# Minibinder variants against the transcriptional activator Btr

The target was the HTH-type transcriptional activator Btr from Agathobaculum sp.

Target sequence: MSLDRVAQKVNISPNYFSAMFSQEIGQTFIEYLTGKRIAEAKRMLRQTDMRSSEIAFAVGFRDSHYFSFVFKKVAGCTPSEYRRGDKR

Starting binder: MIRRIKRQLDHLTERFDGSESSGEEIVAEIAAQLPPRMAALFTEIMGSILRGLAATAAATPSGKISREDLRLALDNALDQVEEAEEAAQ

Predicted starting complex, target first:
């Protein structure tokens, strides 16, 4: 679900929705959603044999290269390193 | 060669204006310093990452990709290229 779709559903501008979300939740909507997707990706990496690219799509990314970038930015290691337990 | 480019990322991103097209120009400058196979892969990876960064930036008040995010993306893409090169050996 995108920011634009949510804003459209409640008939407000995306910028206004984003500002309200940030004020109420203490992080941007995109940051919140990204955090949830990466948390689910972490579980799937440890609990399944799915390839990282398959996990990327399963948690809502359209692109595995972008997923890998975001995962490393958030988790501090690559999806492959996470699966091996390199982060401890 | 990749380490040298990574050390230059702060300089290479100095003129970045936050737009996807500005990011594409910087990608092209870096790709010009790589062997053709590595340049093609780097450009493919960065195309994917830039689309994601641009989409994320569009949801912010500025609408601009941050220079730090571009720098991290370039560094990550160069790592991915290096990893793929090693796997091919």
């Amino acid at each position: 679900m995108s920011l634009d779709r949510v804003a459209q559903k409640v008939n407000i501008s995306p910028n206004y929705f984003s500002a309200m979300f940030s004020q109420e939740i203490g992080q941007t909507f995109i940051e919140y959603l990204t955090g949830k997707r990466i948390a689910e990706a972490k579980r799937m990496l440890r609990q399944t044999d799915m390839r990282s690219s398959e996990i990327a799509f399963a948690v809502g990314f359209r692109d595995s290269h972008y997923f890998s970038f975001v995962f490393k930015k958030v988790a501090g290691c690559t999806p492959s390193e996470y699966r091996r337990g390199d982060k401890r | 060669m990749i380490r040298r480019i990574k050390r230059q990322l702060d300089h290479l991103t100095e003129r970045f204006d936050g737009s996807e097209s500005s990011g594409e120009e910087i990608v092209a400058e870096i790709a010009a310093q790589l062997p053709p196979r590595m340049a093609a892969l780097f450009t493919e990876i960065m195309g994917s990452i830039l689309r994601g960064l641009a989409a994320t930036a569009a949801a912010t008040p500025s609408g601009k990709i941050s220079r730090e995010d571009l720098r991290l993306a370039l560094d990550n893409a160069l790592d991915q290229v290096e990893e793929a090169e090693e796997a091919a050996q």

All structures and binding effects below were computational predictions rather than measurements.

## 1. p.Ile49Tyr/p.Asn76Ser

In the starting binder, the first reference, Ile49 on helix 3 lay against target His65, Tyr66 and Phe69, and Asn76 on helix 4 touched Phe69. This candidate was predicted to bind less tightly and was dropped. It had no reliable pose; tyrosine may have crowded the target's rings.

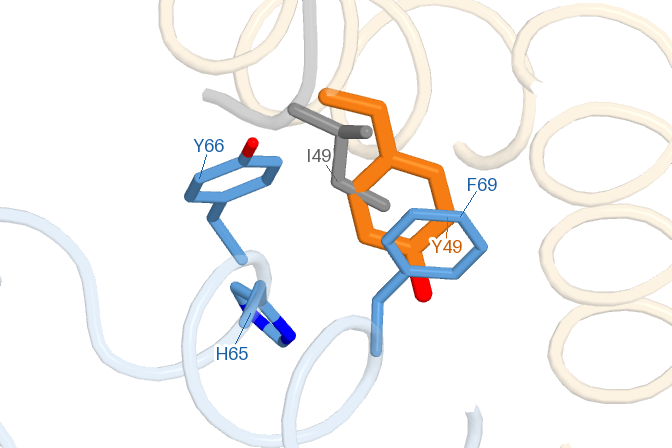
Mutation p.Ile49Tyr, with the old side chain gray, the new one orange, and target His65, Tyr66 and Phe69 blue. Each close-up shows one of several predicted models, with close polar atoms joined by dashes; only those that persist from model to model count as bonds in the text.

## 2. p.Ile49Met/p.Ala73Phe

Binder Ile49 met the same three rings, while Ala73 rested on target Phe69. The pair was a predicted downgrade to binding and was discarded. Its placement was uncertain, perhaps because phenylalanine needed more room than alanine had occupied.

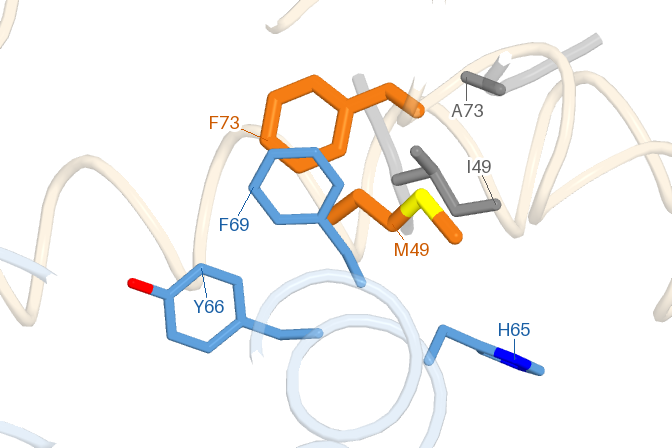
Mutations p.Ile49Met/p.Ala73Phe with target His65, Tyr66 and Phe69.

## 3. p.Ser48Asp/p.Ala73Pro

Binder Ser48 hydrogen-bonded to target Asp63 and touched His65; binder Ala73 contacted target Phe69. For this candidate, modelled binding deteriorated, and the reference stood. No dependable pose emerged. Aspartate could have repelled Asp63, and proline could have disrupted helix 4.

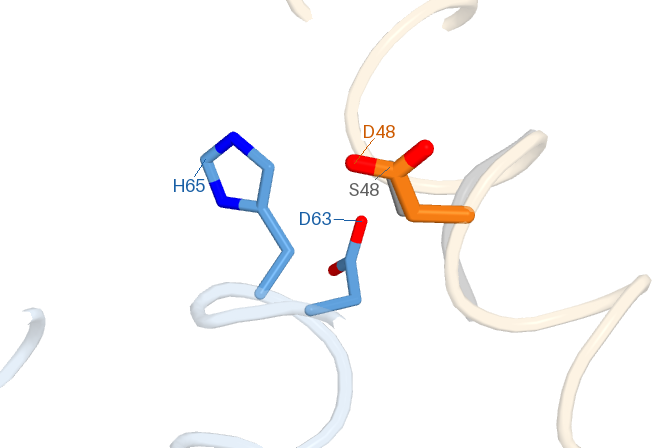
Mutation p.Ser48Asp, overlaid on the reference pose, with target Asp63 and His65.

## 4. p.Gly52Trp/p.Gln80Ser

Binder Gly52 grazed target Tyr66, and binder Gln80 hydrogen-bonded to target His65. Relative to the reference, the pair was predicted to disfavor complex formation and was rejected. Its contacts were unresolved; tryptophan's bulk or serine's short reach may have been responsible.

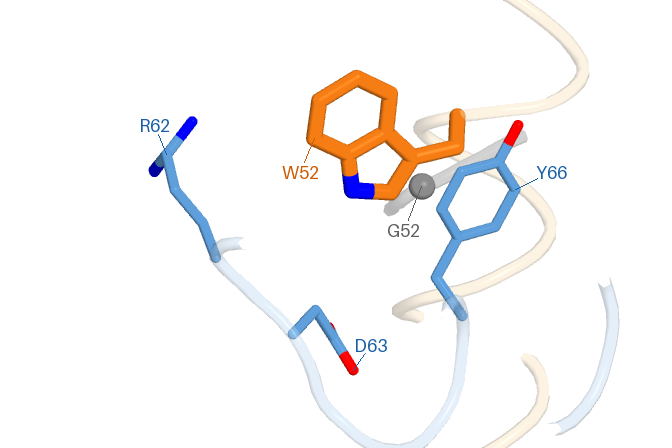
Mutation p.Gly52Trp with target Arg62, Asp63 and Tyr66.

## 5. p.Gly52Glu

Lacking a side chain, binder Gly52 only brushed target Tyr66. The mutant was predicted to bind more tightly and became the reference. Glu52 lay against Tyr66 and formed a salt bridge with target Arg62, a charge pairing that probably explained the gain. Elsewhere, binder Asp75 paired with target Lys72, while binder Thr56 lost its hydrogen bond to Tyr66.

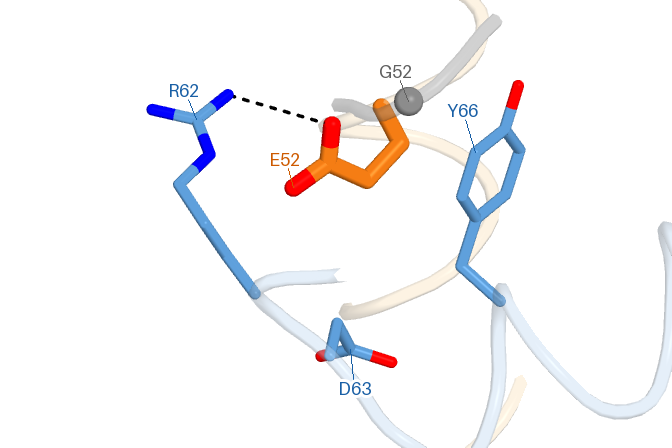
Mutation p.Gly52Glu with target Arg62, Asp63 and Tyr66.

## 6. p.Ala59Met/p.Asn76Phe

Binder Ala59 had no consistent partner, and Asn76 touched target Phe69. This candidate was expected to bind less tightly than the reference and was dropped. Without a trustworthy pose, contacts could not explain why.

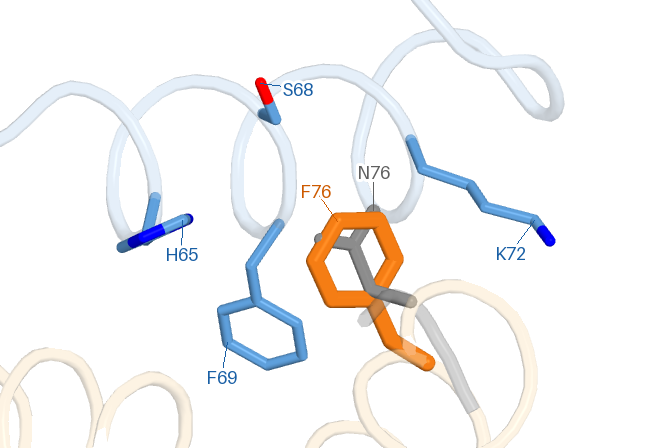
Mutation p.Asn76Phe with target His65, Ser68, Phe69 and Lys72.

## 7. p.Glu83Asp

Binder Glu83, late in helix 4, hydrogen-bonded to target Ser80. The mutation counted as a downgrade to predicted binding and was not kept. Asp83 made no lasting target contact, suggesting that the shorter side chain kept the charge but lacked the reach.

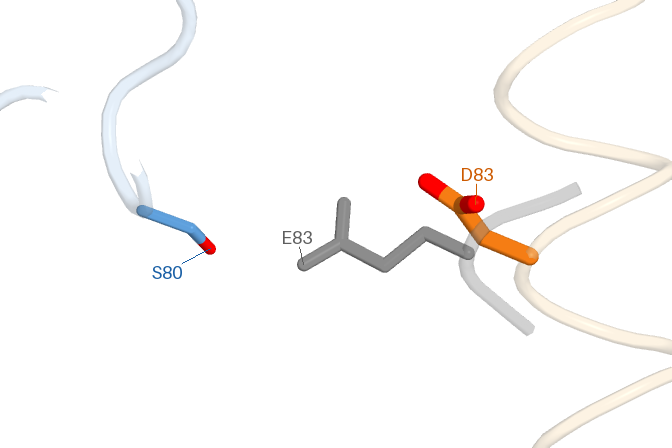
Mutation p.Glu83Asp with target Ser80.

## 8. p.Ile45Leu/p.Asp75Glu

Binder Ile45 leaned on target His65, and binder Asp75 formed a salt bridge with target Lys72. For this candidate, computed binding deteriorated sharply, so the reference remained. It could not be placed reliably. Both mutations conserved chemical character, so shape or length may have mattered.

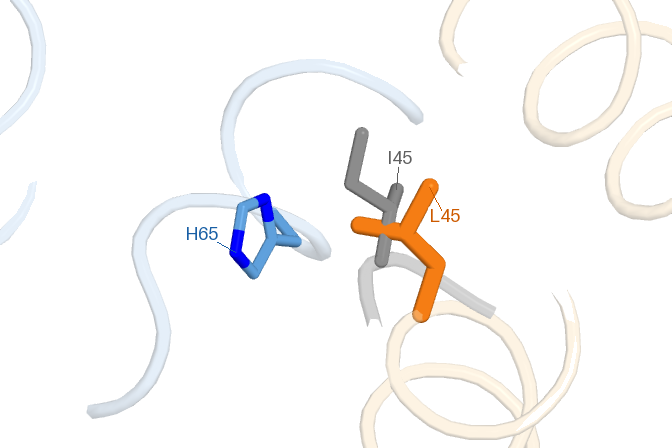
Mutation p.Ile45Leu with target His65.

## 9. p.Ser48Gly/p.Thr56Asp

Binder Ser48 hydrogen-bonded to target Asp63 and touched His65, while binder Thr56 skimmed target Tyr66. Relative to the reference, the pair seemed to favor complex formation in the predictions, and both mutations were carried forward.

Gly48 scarcely reached Asp63, but Asp56 hydrogen-bonded to Tyr66. Binder Leu53 and Leu72 gained packing against target Tyr66 and Phe69 respectively, and binder Asp75 lost its salt bridge. A carboxylate suits a tyrosine hydroxyl and may have helped, although neither mutation was tested alone.

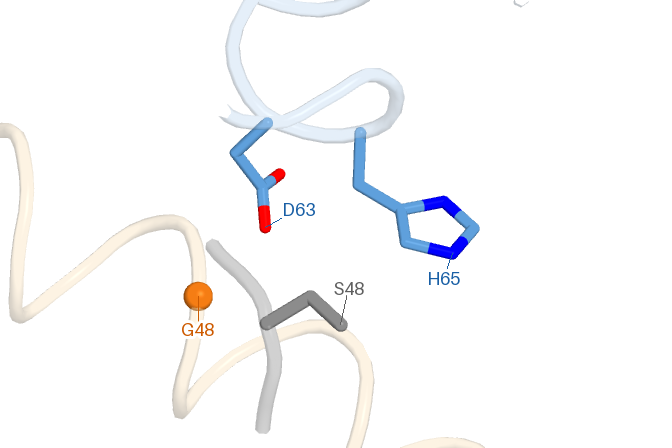
Mutation p.Ser48Gly with target Asp63 and His65.

## 10. p.Ala59Met/p.Gln80Glu

Binder Ala59 grazed target Leu3 and Ser18; binder Gln80 touched and hydrogen-bonded to target His65. The candidate was predicted to bind more tightly and became the reference.

Met59 reached target Leu3 and Ile30, and Glu80 kept both interactions with His65. Target Phe69 gained contact with binder Asp69 but lost packing from Ile49 and Asn76, and binder Asp79 lost its salt bridge to target Lys72. Methionine's hydrophobic reach plausibly contributed, though it had not sufficed in candidate 6.

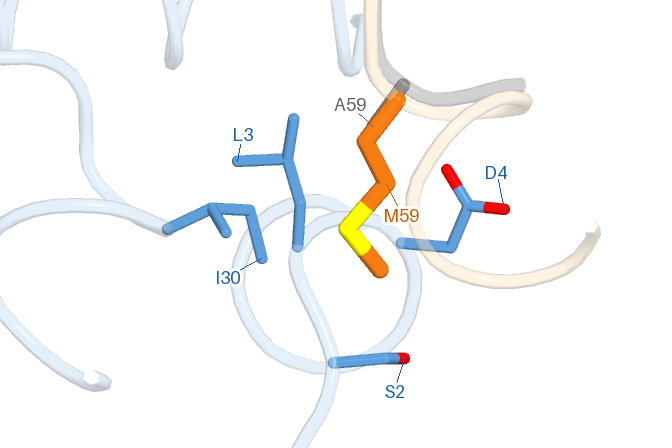
Mutation p.Ala59Met with target Ser2, Leu3, Asp4 and Ile30.

## 11. p.Glu52Leu/p.Asp56Val

Binder Glu52 paired with target Arg62 and touched Tyr66, to which binder Asp56 hydrogen-bonded. This candidate was expected to bind far less tightly and was discarded. Its pose was uncertain. Neither hydrophobic replacement could supply those polar bonds, a likely cause.

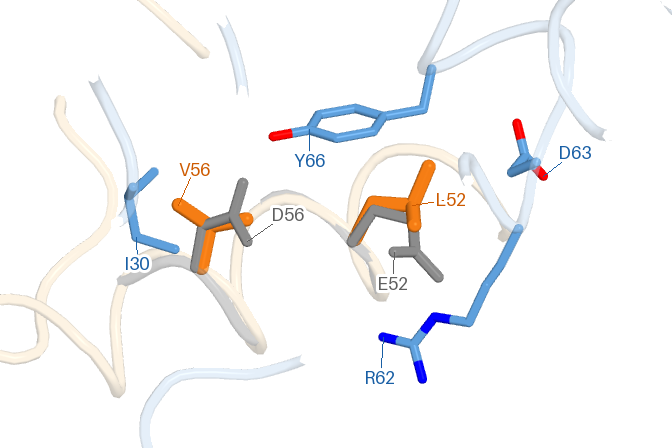
Mutations p.Glu52Leu/p.Asp56Val, overlaid on the reference pose, with target Ile30, Arg62, Asp63 and Tyr66.

## 12. p.Ile45Ser/p.Leu53Ile

On binder helix 3, Ile45 contacted target His65, and Leu53 contacted target Tyr66. The pair was a large predicted downgrade to binding and was rejected. Both contacts persisted, binder Ile49, Ile53 and Asn76 gained target Phe69, and binder Asp79 regained its salt bridge, while Met59 lost target Ile30. These contacts did not readily explain so large a decline.

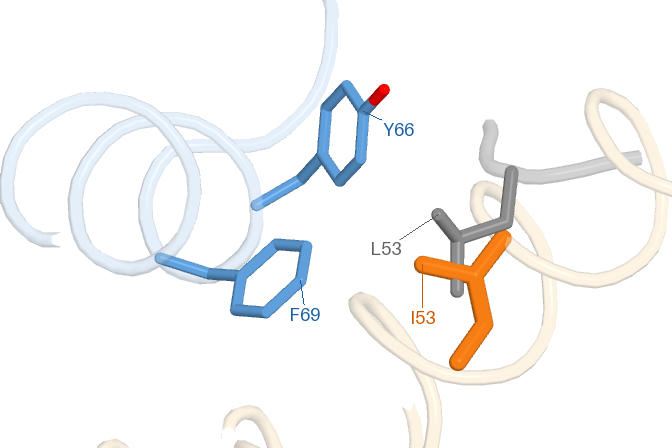
Mutation p.Leu53Ile with target Tyr66 and Phe69.

## 13. p.Ile45Tyr/p.Asp56Trp

Binder Ile45 sat against target His65, and binder Asp56 touched and hydrogen-bonded to target Tyr66. Modelled binding deteriorated greatly, leaving the reference in place. No credible pose emerged; the large rings may have crowded the interface, besides removing a carboxylate.

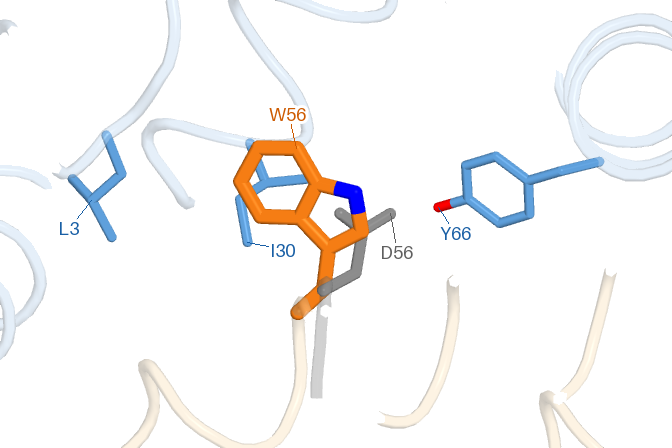
Mutation p.Asp56Trp with target Leu3, Ile30 and Tyr66.

## 14. p.Ile45His/p.Asn76Gln

Binder Ile45 touched target His65, while binder Asn76 only brushed target Phe69 and Lys72. Relative to the reference, the pair left predicted complex formation about unchanged and was not adopted. His45 kept the packing and hydrogen-bonded to His65, and Gln76 lay against Phe69 and Lys72. Binder Glu80 lost its hydrogen bond and Asp69 its packing, possibly offsetting those gains.

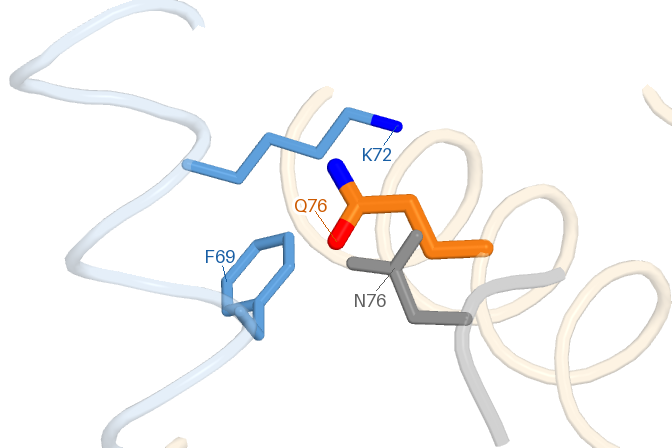
Mutation p.Asn76Gln with target Phe69 and Lys72.

## 15. p.Asn76Gln

Binder Asn76, in marginal contact with target Phe69 and Lys72, was mutated alone. The candidate was predicted to bind much like the reference, which was retained. Gln76 touched Phe69 and hydrogen-bonded to the backbone of target Ser68, perhaps only repaying the cost of burying an amide. By comparison, His45 in candidate 14 also appeared roughly neutral.

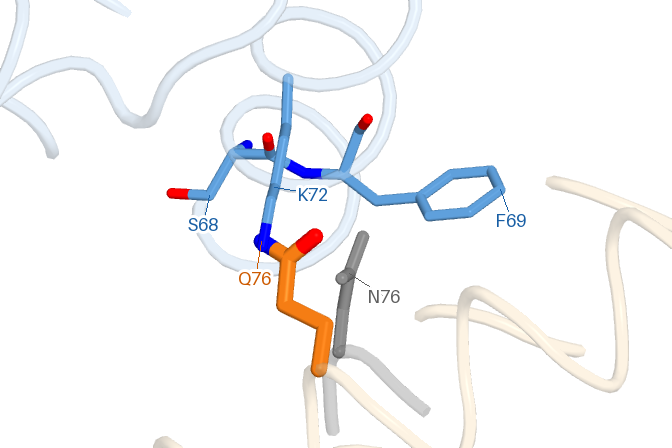
Mutation p.Asn76Gln with target Ser68, Phe69 and Lys72.

## 16. p.Glu52Leu/p.Asp69Val

Binder Glu52 and Asp69 formed salt bridges with target Arg62 and Lys73 and touched Tyr66 and Phe69, respectively. This candidate was expected to bind much less tightly and was dropped. Its placement was unreliable, plausibly because each contacting helix had lost a charge pair.

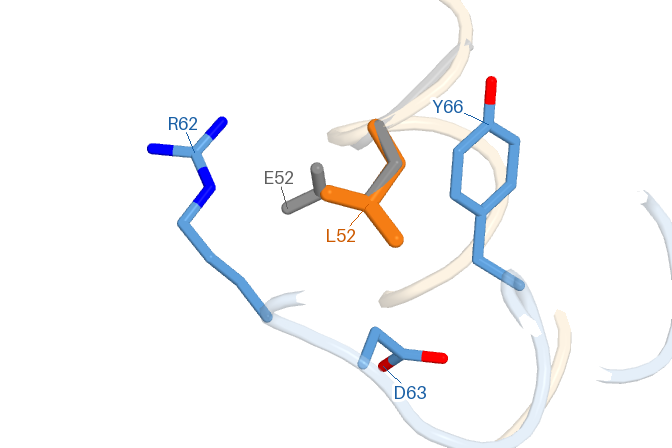
Mutation p.Glu52Leu, overlaid on the reference pose, with target Arg62, Asp63 and Tyr66.

## 17. p.Glu52Gly/p.Ala54Pro

Binder Glu52 engaged target Arg62 and Tyr66, whereas binder Ala54 had no stable target contact. The pair was a severe downgrade to computed binding and was discarded. The pose shifted: Gly52 merely grazed Tyr66, Pro54 found no partner, and binder Ile49 regained target Phe69. Proline near a glycine probably destabilized helix 3, compounding the lost salt bridge.

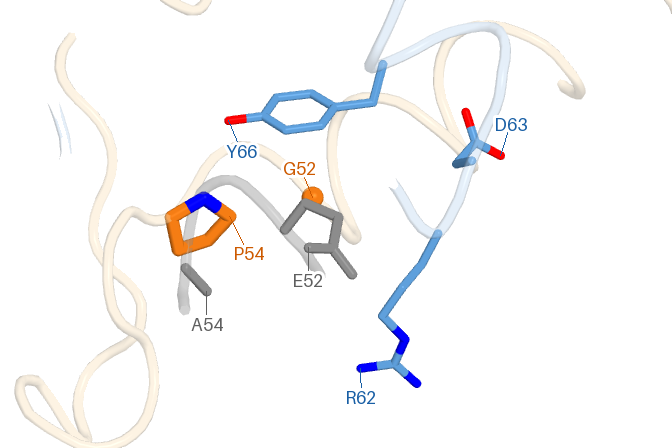
Mutations p.Glu52Gly/p.Ala54Pro with target Arg62, Asp63 and Tyr66.

## 18. p.Glu52Gly/p.Asn76Phe

Binder Glu52 paired with target Arg62 and touched Tyr66; binder Asn76 skimmed target Phe69 and Lys72. For this candidate, predicted binding improved, and both mutations were kept.

Gly52 gave up the salt bridge, but Phe76 settled against target Ser68, Phe69 and Lys72. Binder Ile49 regained Phe69, while binder Asp69 lost its packing and Glu80 its hydrogen bond. Since glutamate had outranked glycine in candidate 5, the aromatic packing probably drove the gain, although candidate 6 suggested that it depended on the surrounding sequence.

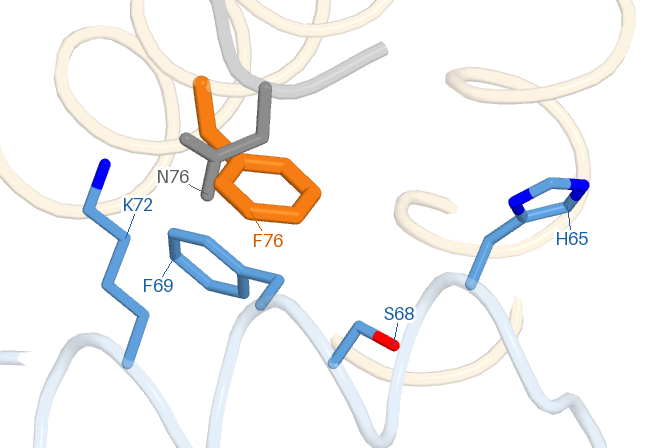
Mutation p.Asn76Phe with target His65, Ser68, Phe69 and Lys72.

## Final design and target preferences

Candidate 18 was the best overall, with a confidently modelled interface and far better predicted binding than the start. It carried p.Ser48Gly/p.Thr56Asp/p.Ala59Met/p.Asn76Phe/p.Gln80Glu.

Final binder: MIRRIKRQLDHLTERFDGSESSGEEIVAEIAAQLPPRMAALFTEIMGGILRGLAADAAMTPSGKISREDLRLALDFALDEVEEAEEAAQ

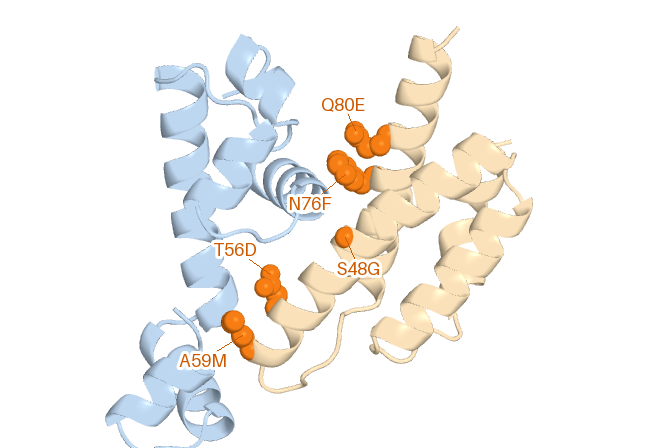
The final complex, with the target pale blue, the binder pale orange and side chains differing from the start as orange spheres.

The predictions favored hydrophobic cover for target His65, Tyr66 and Phe69, supplied by binder Ile45, Ile49, Leu53, Leu72, a small Ala73 and an aromatic Phe76, with Met59 extending to target Leu3 and Ile30. They also favored complementary polar partners: binder Arg51, Asp56 and Asp69 opposite target Asp63, Tyr66 and Lys73, respectively. Glutamate at binder position 52 helped but was dispensable.

Mostly on the evidence of paired mutations, they disfavored proline in either contacting helix, hydrophobic replacements for interface carboxylates, large aromatics at binder positions 45, 49, 52, 56 and 73, and shortening binder Glu83.